Side-chain swaps in a minibinder against odorant binding protein 5

The target is odorant binding protein 5 from Coccoidea.

Target sequence: MKYLAILVLTATLIVVSKAQDIKALQNRINTSGEKCRKEVGAQQDILALLNSKAIPTNEKQRCFLECVYKDLALVKDNKFNEEGATALAKQRFGTNKDQLTKADAVIKKCKNEVVIPKNSTERCTLGRLLRNCVVNHAGDLQVFTKNN

Starting binder sequence: PPPSPSPSREERILIMLLILTYIMIKLLKRLEEAQEEQAKAEGEEEEEEAQERIDRLEEMIDKVYNMLQRLQKMYMKHQ

Predicted structure:
């Protein structure tokens, strides 16, 4: 009985830890979505951008997405953050090497594409550029956890 | 023949932990498979179907997670 209890509790801890990682990413995205919705003064419907391939069509949508991307560490110092994107991919895909390889390829493409043009007057340009890069280069980054 | 002794409270909690851990393992595997299907989806309909599966799996995972946490606390309370 003692050894059986140890085995069961150990297996439970391992499984709970894996589920907690998934739950933690979901919570990060949900918390950031609500925070960023309030910061840009949007209604609940803007949260649908987190679960779609839609390209932002206005400043409010661009700034909402940029705010969320900044909270997820995909944007840092007004630039694409390759290190943050890699960490998020690892949190999302865990040990799935095929998906991690695909994610890394997209990250490298976005590193070169997500660059604010000279003389841009558009507000929250990184929100558009990063969303566009992800949509254009397959859905690997788009399978980052869904907003509840 | 006499009936088998009923399991103790601690034994019942361990059995429930074992069952729920097995269910969680299967749910986590199904979630990984659904995420792979979503990544391969071609078209809006396939993507939406994969997302619906992911949504249901994440809801079930959350429920089983909460049950595991409650049972683990109950087991540790009696140690």
């Amino acid at each position: 009985m003692k050894y059986l209890a140890i085995l069961v509790l150990t297996a439970t801890l391992i499984v709970v830890s894996k589920a907690q990682d998934i739950k933690a990413l979901q919570n990060r995205i949900n918390t950031s979505g609500e925070k960023c919705r309030k910061e840009v003064g949007a209604q609940q419907d803007i949260l649908a951008l987190l679960n779609s391939k839609a390209i932002p069509t206005n400043e409010k949508q661009r700034c909402f997405l940029e705010c969320v991307y900044k909270d997820l560490a995909l944007v840092k110092d007004n630039k694409f953050n390759e290190e943050g994107a890699t960490a998020l991919a690892k949190q999302r895909f865990g040990t799935n090497k095929d998906q991690l390889t695909k994610a890394d390829a997209v990250i490298k493409k976005c590193k070169n594409e997500v660059v604010i043009p000279k003389n841009s007057t558009e507000r929250c340009t990184l929100g558009r550029l990063l969303r566009n890069c992800v949509v254009n280069h397959a859905g690997d980054l788009q399978v980052f956890t869904k907003n509840n | 023949p006499p009936p088998s002794p009923s399991p103790s409270r601690e034994e019942r909690i361990l059995i429930m932990l074992l069952i729920l851990t097995y269910i969680m393992i299967k749910l986590l595997k199904r979630l990984e498979e659904a995420q792979e299907e979503q990544a391969k989806a071609e078209g809006e309909e396939e993507e939406e179907e994969a997302q619906e599966r992911i949504d249901r799996l994440e809801e079930m995972i959350d429920k089983v997670y909460n049950m595991l946490q409650r049972l683990q606390k109950m087991y540790m309370k009696h140690q």

All structures and effects on binding described here are computed predictions, not measurements.

1. Two swaps go into the starting binder, the first parent: Glu32 to Ile in helix 1 and Asp55 to Ala in helix 2. The design underperforms badly in silico and is dropped. In the parent, Glu32 hydrogen-bonds to target Asn96 and Asp55 forms a salt bridge with target Lys146. Neither nonpolar replacement can make such a bond, and the binder no longer has a reliable placement on the target. Either loss could be responsible.

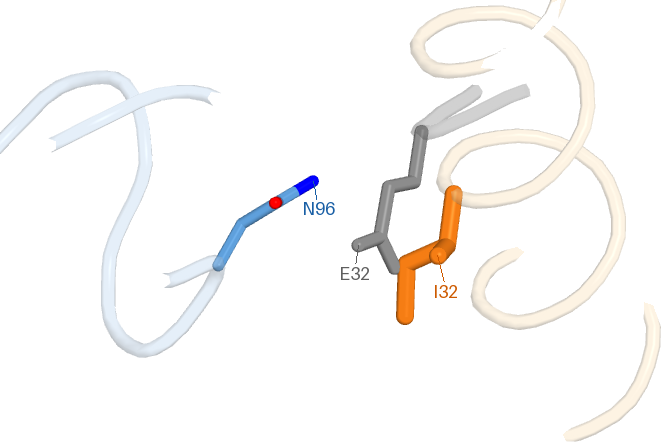
Glu32 to Ile beside target Asn96, with the old side chain in gray, the new one in orange and target residues in blue. These views use one predicted model apiece and draw its polar contacts as dashes; the discussion ignores those that don't recur across predictions.

2. Binder Leu68 to Phe, in helix 2, is predicted to be severely damaging, so the parent stays. Leu68 rests against target Thr12 and Val16, whereas no dependable complex emerges with Phe. Both side chains are hydrophobic, which suggests a problem of shape: the larger, rigid ring may not fit where leucine meets the target helix.

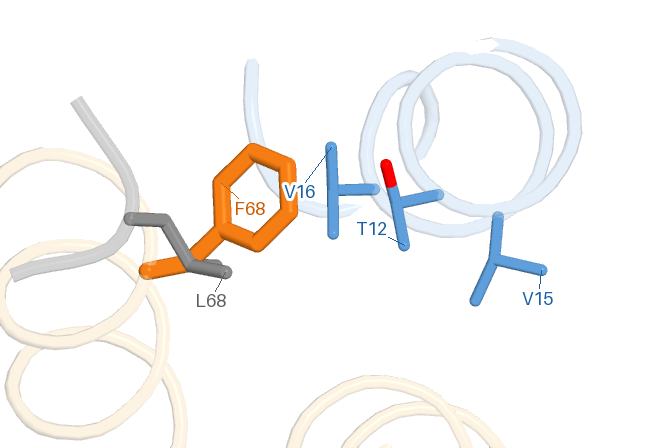
Leu68 to Phe, with target Thr12, Val15 and Val16.

3. With Leu17 to Phe in helix 1, the binder underperforms the parent by a wide margin in silico, and leucine is kept. Leu17 only grazes target Val8, Leu9 and Thr12, yet enlarging it leaves the binding mode uncertain. Light contact apparently does not guarantee room for a ring, whether against the target or within the binder itself.

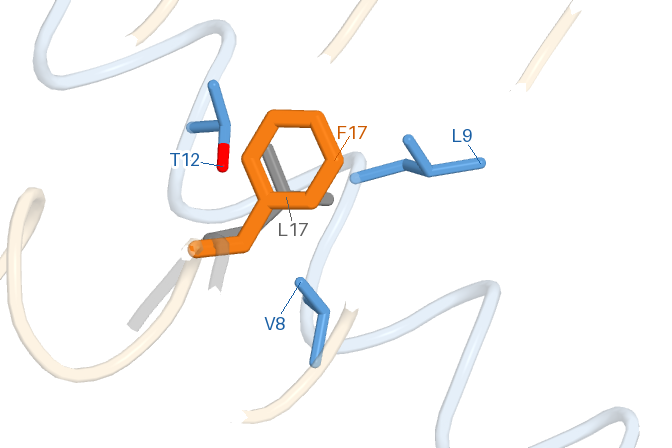
Leu17 to Phe near target Val8, Leu9 and Thr12.

4. This design combines Glu36 to Ser in helix 1 with Gln72 to Arg in helix 2. It is predicted to be advantageous and becomes the parent. The shorter Ser36 keeps the hydrogen bond to target Asn96 but gives up contact with target Gln99. Arg72 lies against target Leu13 as glutamine did, plausibly using the hydrocarbon part of its chain. These contacts do not explain the gain, and neither swap can be credited alone.

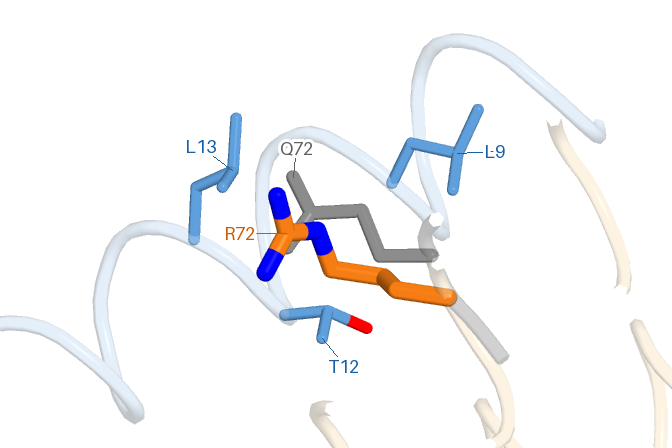
Gln72 to Arg alongside target Leu9, Thr12 and Leu13.

5. Helix 1 receives Leu14 to Pro and Ala39 to Glu. The pair is predicted to be highly damaging and is discarded. In the parent, Leu14 sits against target Ala5 and Val8, and Ala39 against target Lys102; the new design cannot be placed with confidence. Proline removes much of the hydrophobic side chain and lacks the backbone NH that a helix needs. It is the likelier culprit, although Glu39 may contribute.

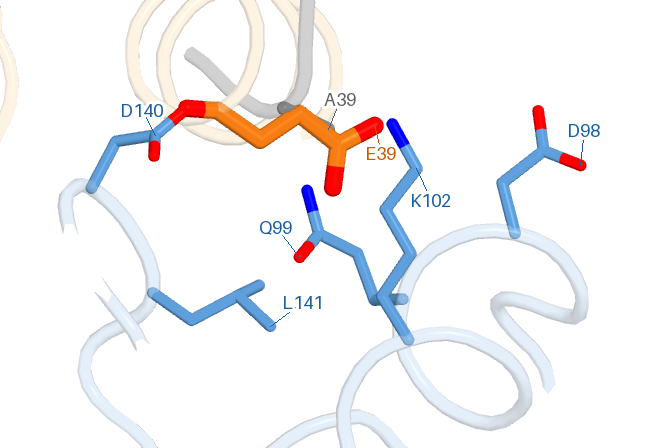
Ala39 to Glu, with target residues including Gln99, Lys102 and Asp140.

6. Ser36 to Glu, a reversion, comes with Gln69 to Leu in helix 2. Together they are predicted to be tolerated, with no gain, and the parent stands. The hydrogen bond from binder position 36 moves from target Asn96 to Gln99. Leu69 touches target Val16 more lightly than glutamine did, while binder Lys40 picks up target Asp140. Serine thus seems dispensable at position 36, though the second swap could mask a cost.

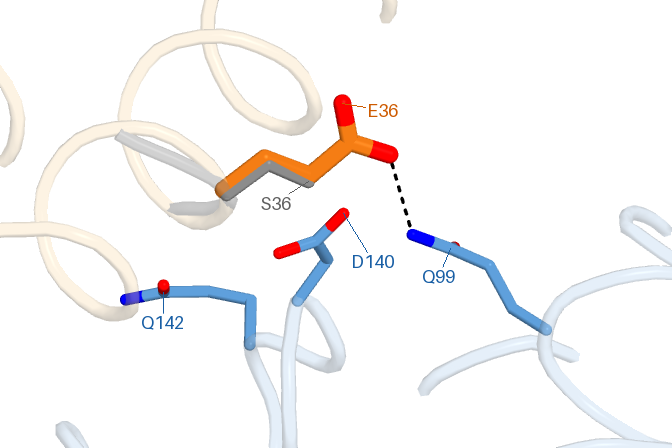
Ser36 to Glu near target Gln99, Asp140 and Gln142, with the old binder overlaid on the new pose.

7. The swaps are Leu18 to Met in helix 1 and Gln51 to Arg in helix 2. The design runs about level with the parent in silico and is not adopted. Met18, hydrophobic and similar in size to leucine, preserves the contact with target Val8. Binder Gln51 only brushes target Lys146, and Arg51 brings a positive charge near target Lys53. Any repulsion appears to be small or offset.

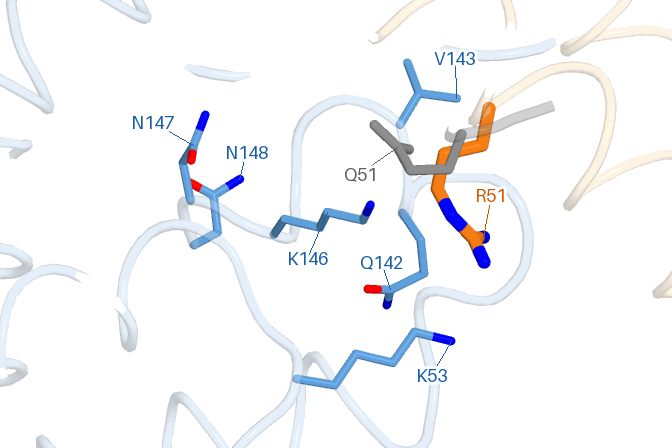
Gln51 to Arg, with target residues including Lys53, Gln142 and Lys146.

8. Gln38 to Met, late in helix 1, and Gln69 to Ser, in helix 2, are predicted to be tolerated but bring no advance, so neither is kept. Gln38 leans on target Asp140, whereas Met38 makes glancing contact with target Asn51, Lys53 and Gln142, and binder Ala39 takes over at Asp140. The small Ser69 hardly reaches target Val16. Contacts seem to be redistributed without any snug new fit.

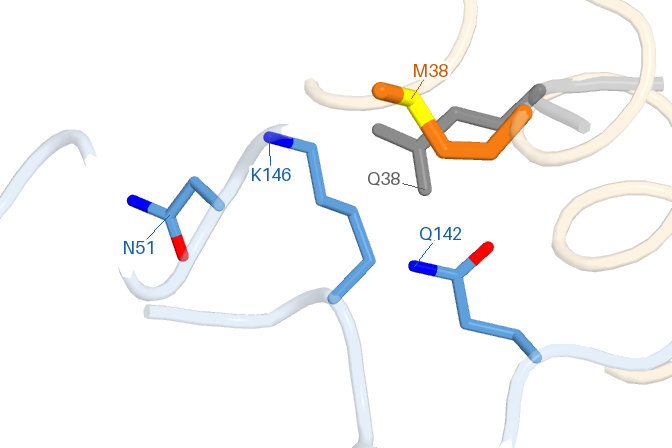
Gln38 to Met near target Asn51, Gln142 and Lys146, with the old binder superposed on the new pose.

9. Glu32 to Met in helix 1 is paired with Arg72 to Tyr in helix 2. In silico the design underperforms heavily, leaving the parent in place. Glu32 has only marginal contact with target Asn96 in this parent, and Arg72 lies on target Leu13. The variant has no trustworthy bound arrangement. A stiff ring may suit position 72 less than a flexible chain does, or position 32 may need polarity; the pair cannot separate these explanations.

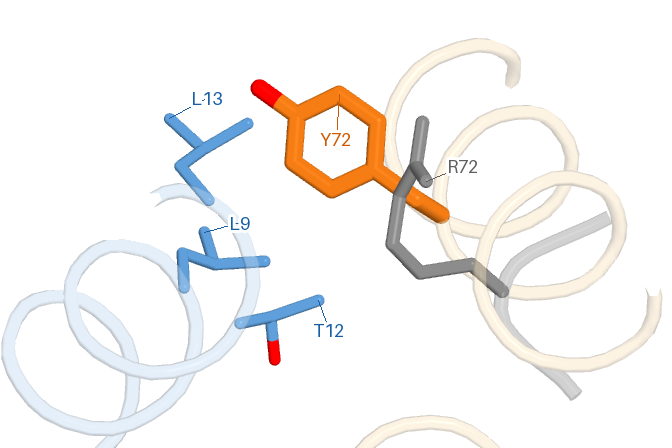
Arg72 to Tyr beside target Leu9, Thr12 and Leu13.

10. Two lysines enter helix 1 through Thr21 to Lys and Ala39 to Lys. The effect is predicted to be very damaging, and both are dropped. Thr21 nestles against target Ala11 and Val15 while hydrogen-bonding to target Thr12, and Ala39 touches target Lys102. No convincing complex is modelled after the swaps. A long, charged chain probably fits poorly in threonine's compact site, and Lys39 may also be repelled by target Lys102.

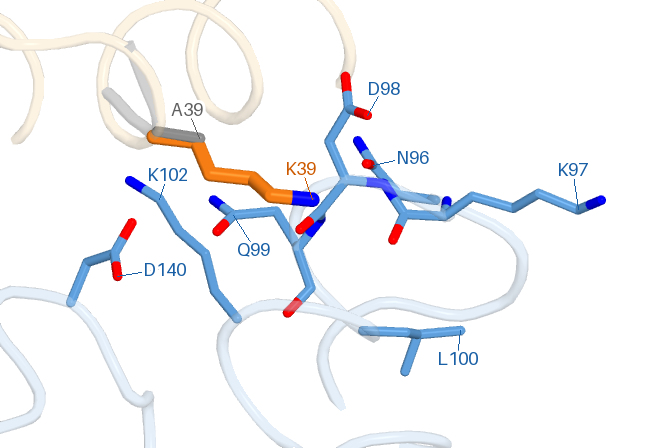
Ala39 to Lys near target Gln99, Lys102 and Asp140, with the variant overlaid on the parent's pose.

11. The single swap Gln38 to Phe, in helix 1, greatly outperforms the parent in silico and is carried forward. Where glutamine met target Asp140, Phe38 lies across target Asn51, Ser52, Lys53 and Gln142 and makes a backbone hydrogen bond to Lys53. Binder Ala41 gains a backbone hydrogen bond to the same lysine, binder Glu47 comes against it too, and binder Lys40 reaches target Asp140. The broad, flat ring probably settles on this target loop and brings nearby backbone into bonding range. Flexible methionine, in design 8, only skimmed the patch.

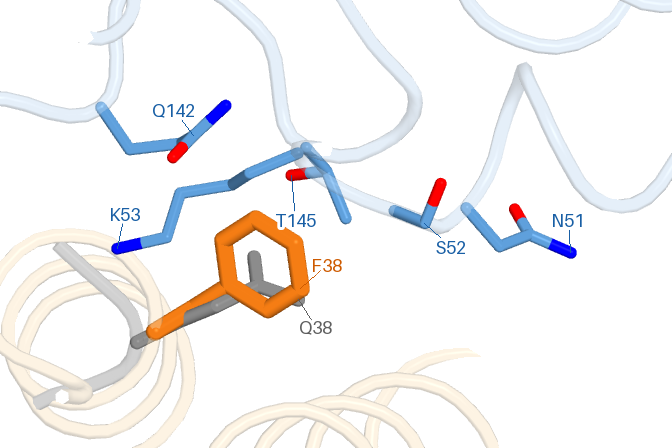
Gln38 to Phe with target Asn51, Ser52, Lys53 and Gln142, the old binder laid over the new pose.

12. Lys40 to Ile, at the end of helix 1, accompanies Glu47 to Pro in helix 2. This combination is predicted to be strongly damaging and is set aside. Ile40 trades contact with target Asp140 for a faint touch on target Lys102, and Pro47 loses glutamate's contact with target Lys53. Binder Phe38 also loses target Ser52 and its backbone bond to Lys53, while binder Leu31 leaves target Ile22. Proline may distort helix 2 and unsettle the region, although the loss of Lys40 could matter as well.

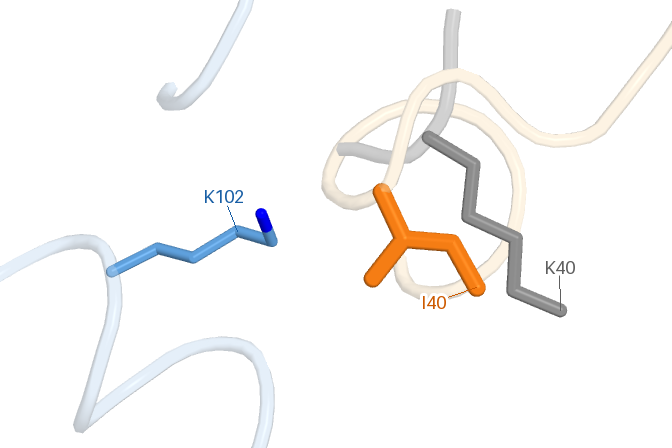
Lys40 to Ile beside target Lys102, with the old binder overlaid on the new pose.

13. A design carrying Phe38 to Tyr in helix 1 and Arg72 to Phe in helix 2 underperforms sharply in silico and is not kept. The binder shifts: Tyr38 meets target Asp140 and Gln142, and binder positions 38, 39 and 41 all lose their backbone bonds to target Lys53. Phe72 reaches target Leu9 as well as Leu13, and binder Glu47 gains a salt bridge to Lys53, but these and other new contacts do not compensate. The added hydroxyl may displace the ring from the loop. However, both designs with an aromatic residue at position 72 fare poorly, so the blame remains open.

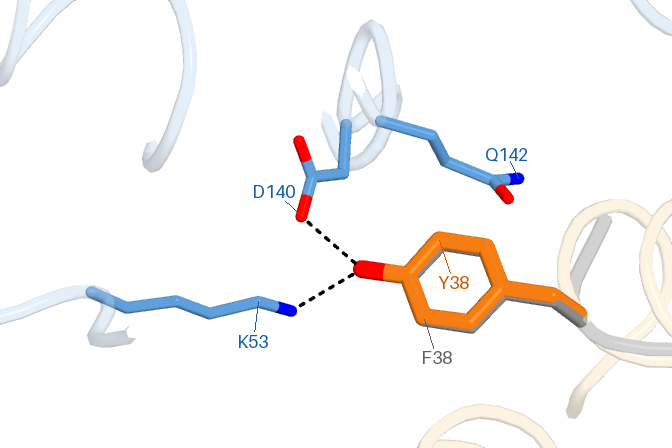
Phe38 to Tyr near target Lys53, Asp140 and Gln142, with the old binder superposed on the new pose.

14. Leu28 to Phe in helix 1 and Gln51 to Asn in helix 2 are made together. The design outperforms the parent in silico and replaces it. Leu28 contacts only target Lys18, whereas Phe28 spans target Val15, Lys18, Ala19 and Ile22, a largely nonpolar helix face that plausibly suits a wider ring. Binder Gln51 simply rests on target Asn51; the new binder Asn51 hydrogen-bonds to that residue's backbone and touches target Lys146. Binder Tyr65 and Gln69 gain contact with target Ala19 and Val16, respectively, while binder Met24, Leu31 and Lys40 lose target Ala19, Ile22 and Asp140. Either swap, or both, could supply the improvement.

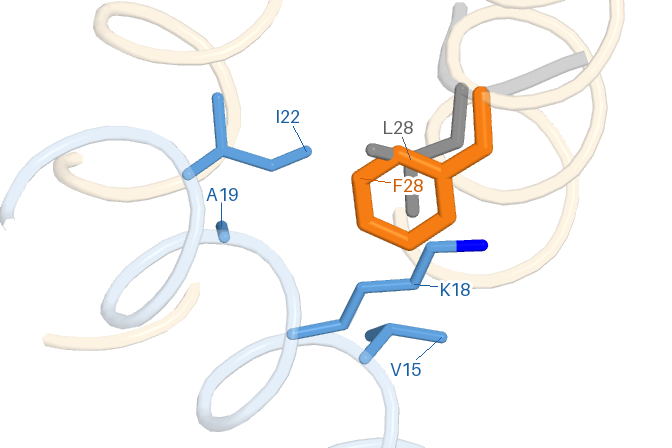
Leu28 to Phe with target Val15, Lys18, Ala19 and Ile22.

15. Met24 to Arg in helix 1, with Glu47 to Ala in helix 2, is predicted to be severely damaging, and the parent is retained. Met24 covers target Val15 and Glu47 lies along target Lys53, but the variant's position on the target is unresolved. Arginine would put a charge against a hydrophobic surface, and alanine would remove an acidic neighbour of the lysine. Both are plausible costs.

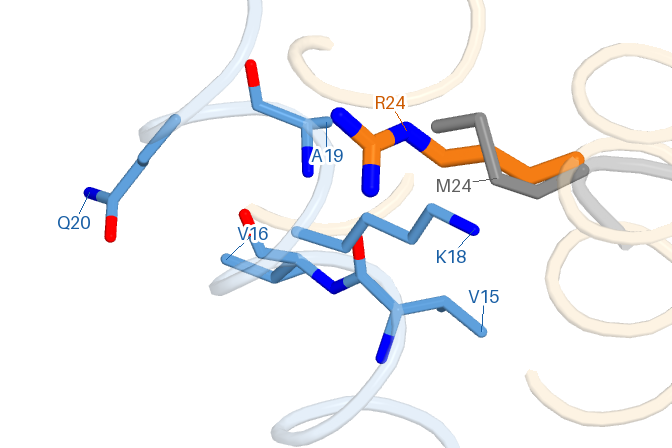
Met24 to Arg near target Val15, Val16 and Ala19, with the variant laid over the parent's pose.

16. Binder Leu31 to Tyr, in helix 1, is predicted to be tolerated without benefit, so leucine stays. Leu31 scarcely reaches target Ile22, and the larger tyrosine makes fuller contact with it. There appears to be room for a ring here, but the contacts do not explain why the closer fit earns nothing.

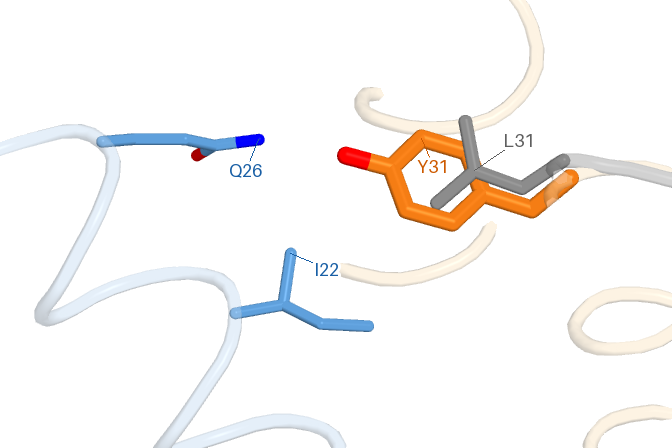
Leu31 to Tyr beside target Ile22 and Gln26.

17. Ile15 to Met in helix 1 is joined by Glu58 to Leu in helix 2. In silico the result roughly matches the parent, which is kept. Neither residue at binder position 15 engages the target consistently. Leu58 replaces a hydrogen bond to target Gln26 with slight contact at target Ile22 and Gln26. Binder Glu32 loses its bond to target Asn96, while binder Asp55 gains a salt bridge to target Lys146, which may balance the losses.

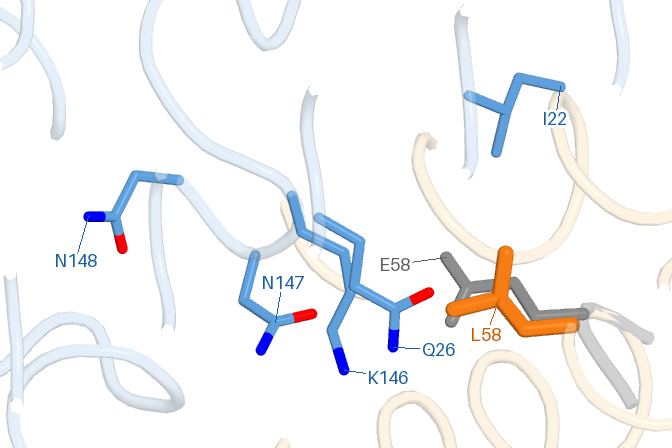
Glu58 to Leu, with target residues including Ile22, Gln26 and Lys146.

The best design overall is design 14, which far outperforms the starting binder in silico and has a confidently predicted interface. It carries Leu28 to Phe, Glu36 to Ser, Gln38 to Phe, Gln51 to Asn and Gln72 to Arg.

Final binder sequence: PPPSPSPSREERILIMLLILTYIMIKLFKRLEEAQSEFAKAEGEEEEEEANERIDRLEEMIDKVYNMLQRLRKMYMKHQ

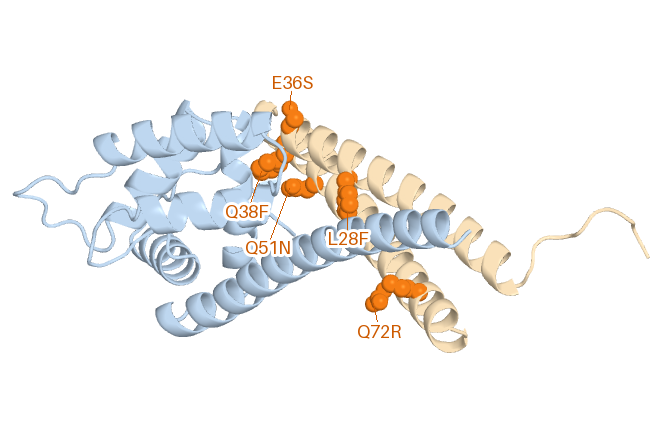
The whole final complex, with the target in pale blue, the binder in pale orange and side chains that differ from the start as orange spheres.

The predictions favor a binder that holds two regions of this target. The first is the largely hydrophobic helix running through target Ala5 to Ile22. Binder Leu14, Leu18, Met24, Ile25, Phe28, Tyr65, Leu68 and Tyr75 cover it with nonpolar surface, and the small Thr21 adds a hydrogen bond to target Thr12. Shape matters here: leucine is strongly preferred to phenylalanine at binder positions 17 and 68. Paired swaps suggest, less firmly, a ring at position 28 and a flexible polar chain at 72.

The second region is the target loop from Asn51 to Lys53, with nearby Gln142. Here the predictions favor phenylalanine at binder position 38, the only gain traced to a single swap. It is supported by backbone hydrogen bonds to target Lys53 and by the polar binder residues Glu47 and Asn51. Binder positions 15, 18, 31, 58 and 69 accept the alternatives tried, without predicted gain.

The remaining cautions come from paired swaps and are therefore tentative. The predictions disfavor proline within either binder helix, long positive side chains at positions 21 and 24, nonpolar replacements for Glu32, tyrosine at 38 and aromatic rings at 72.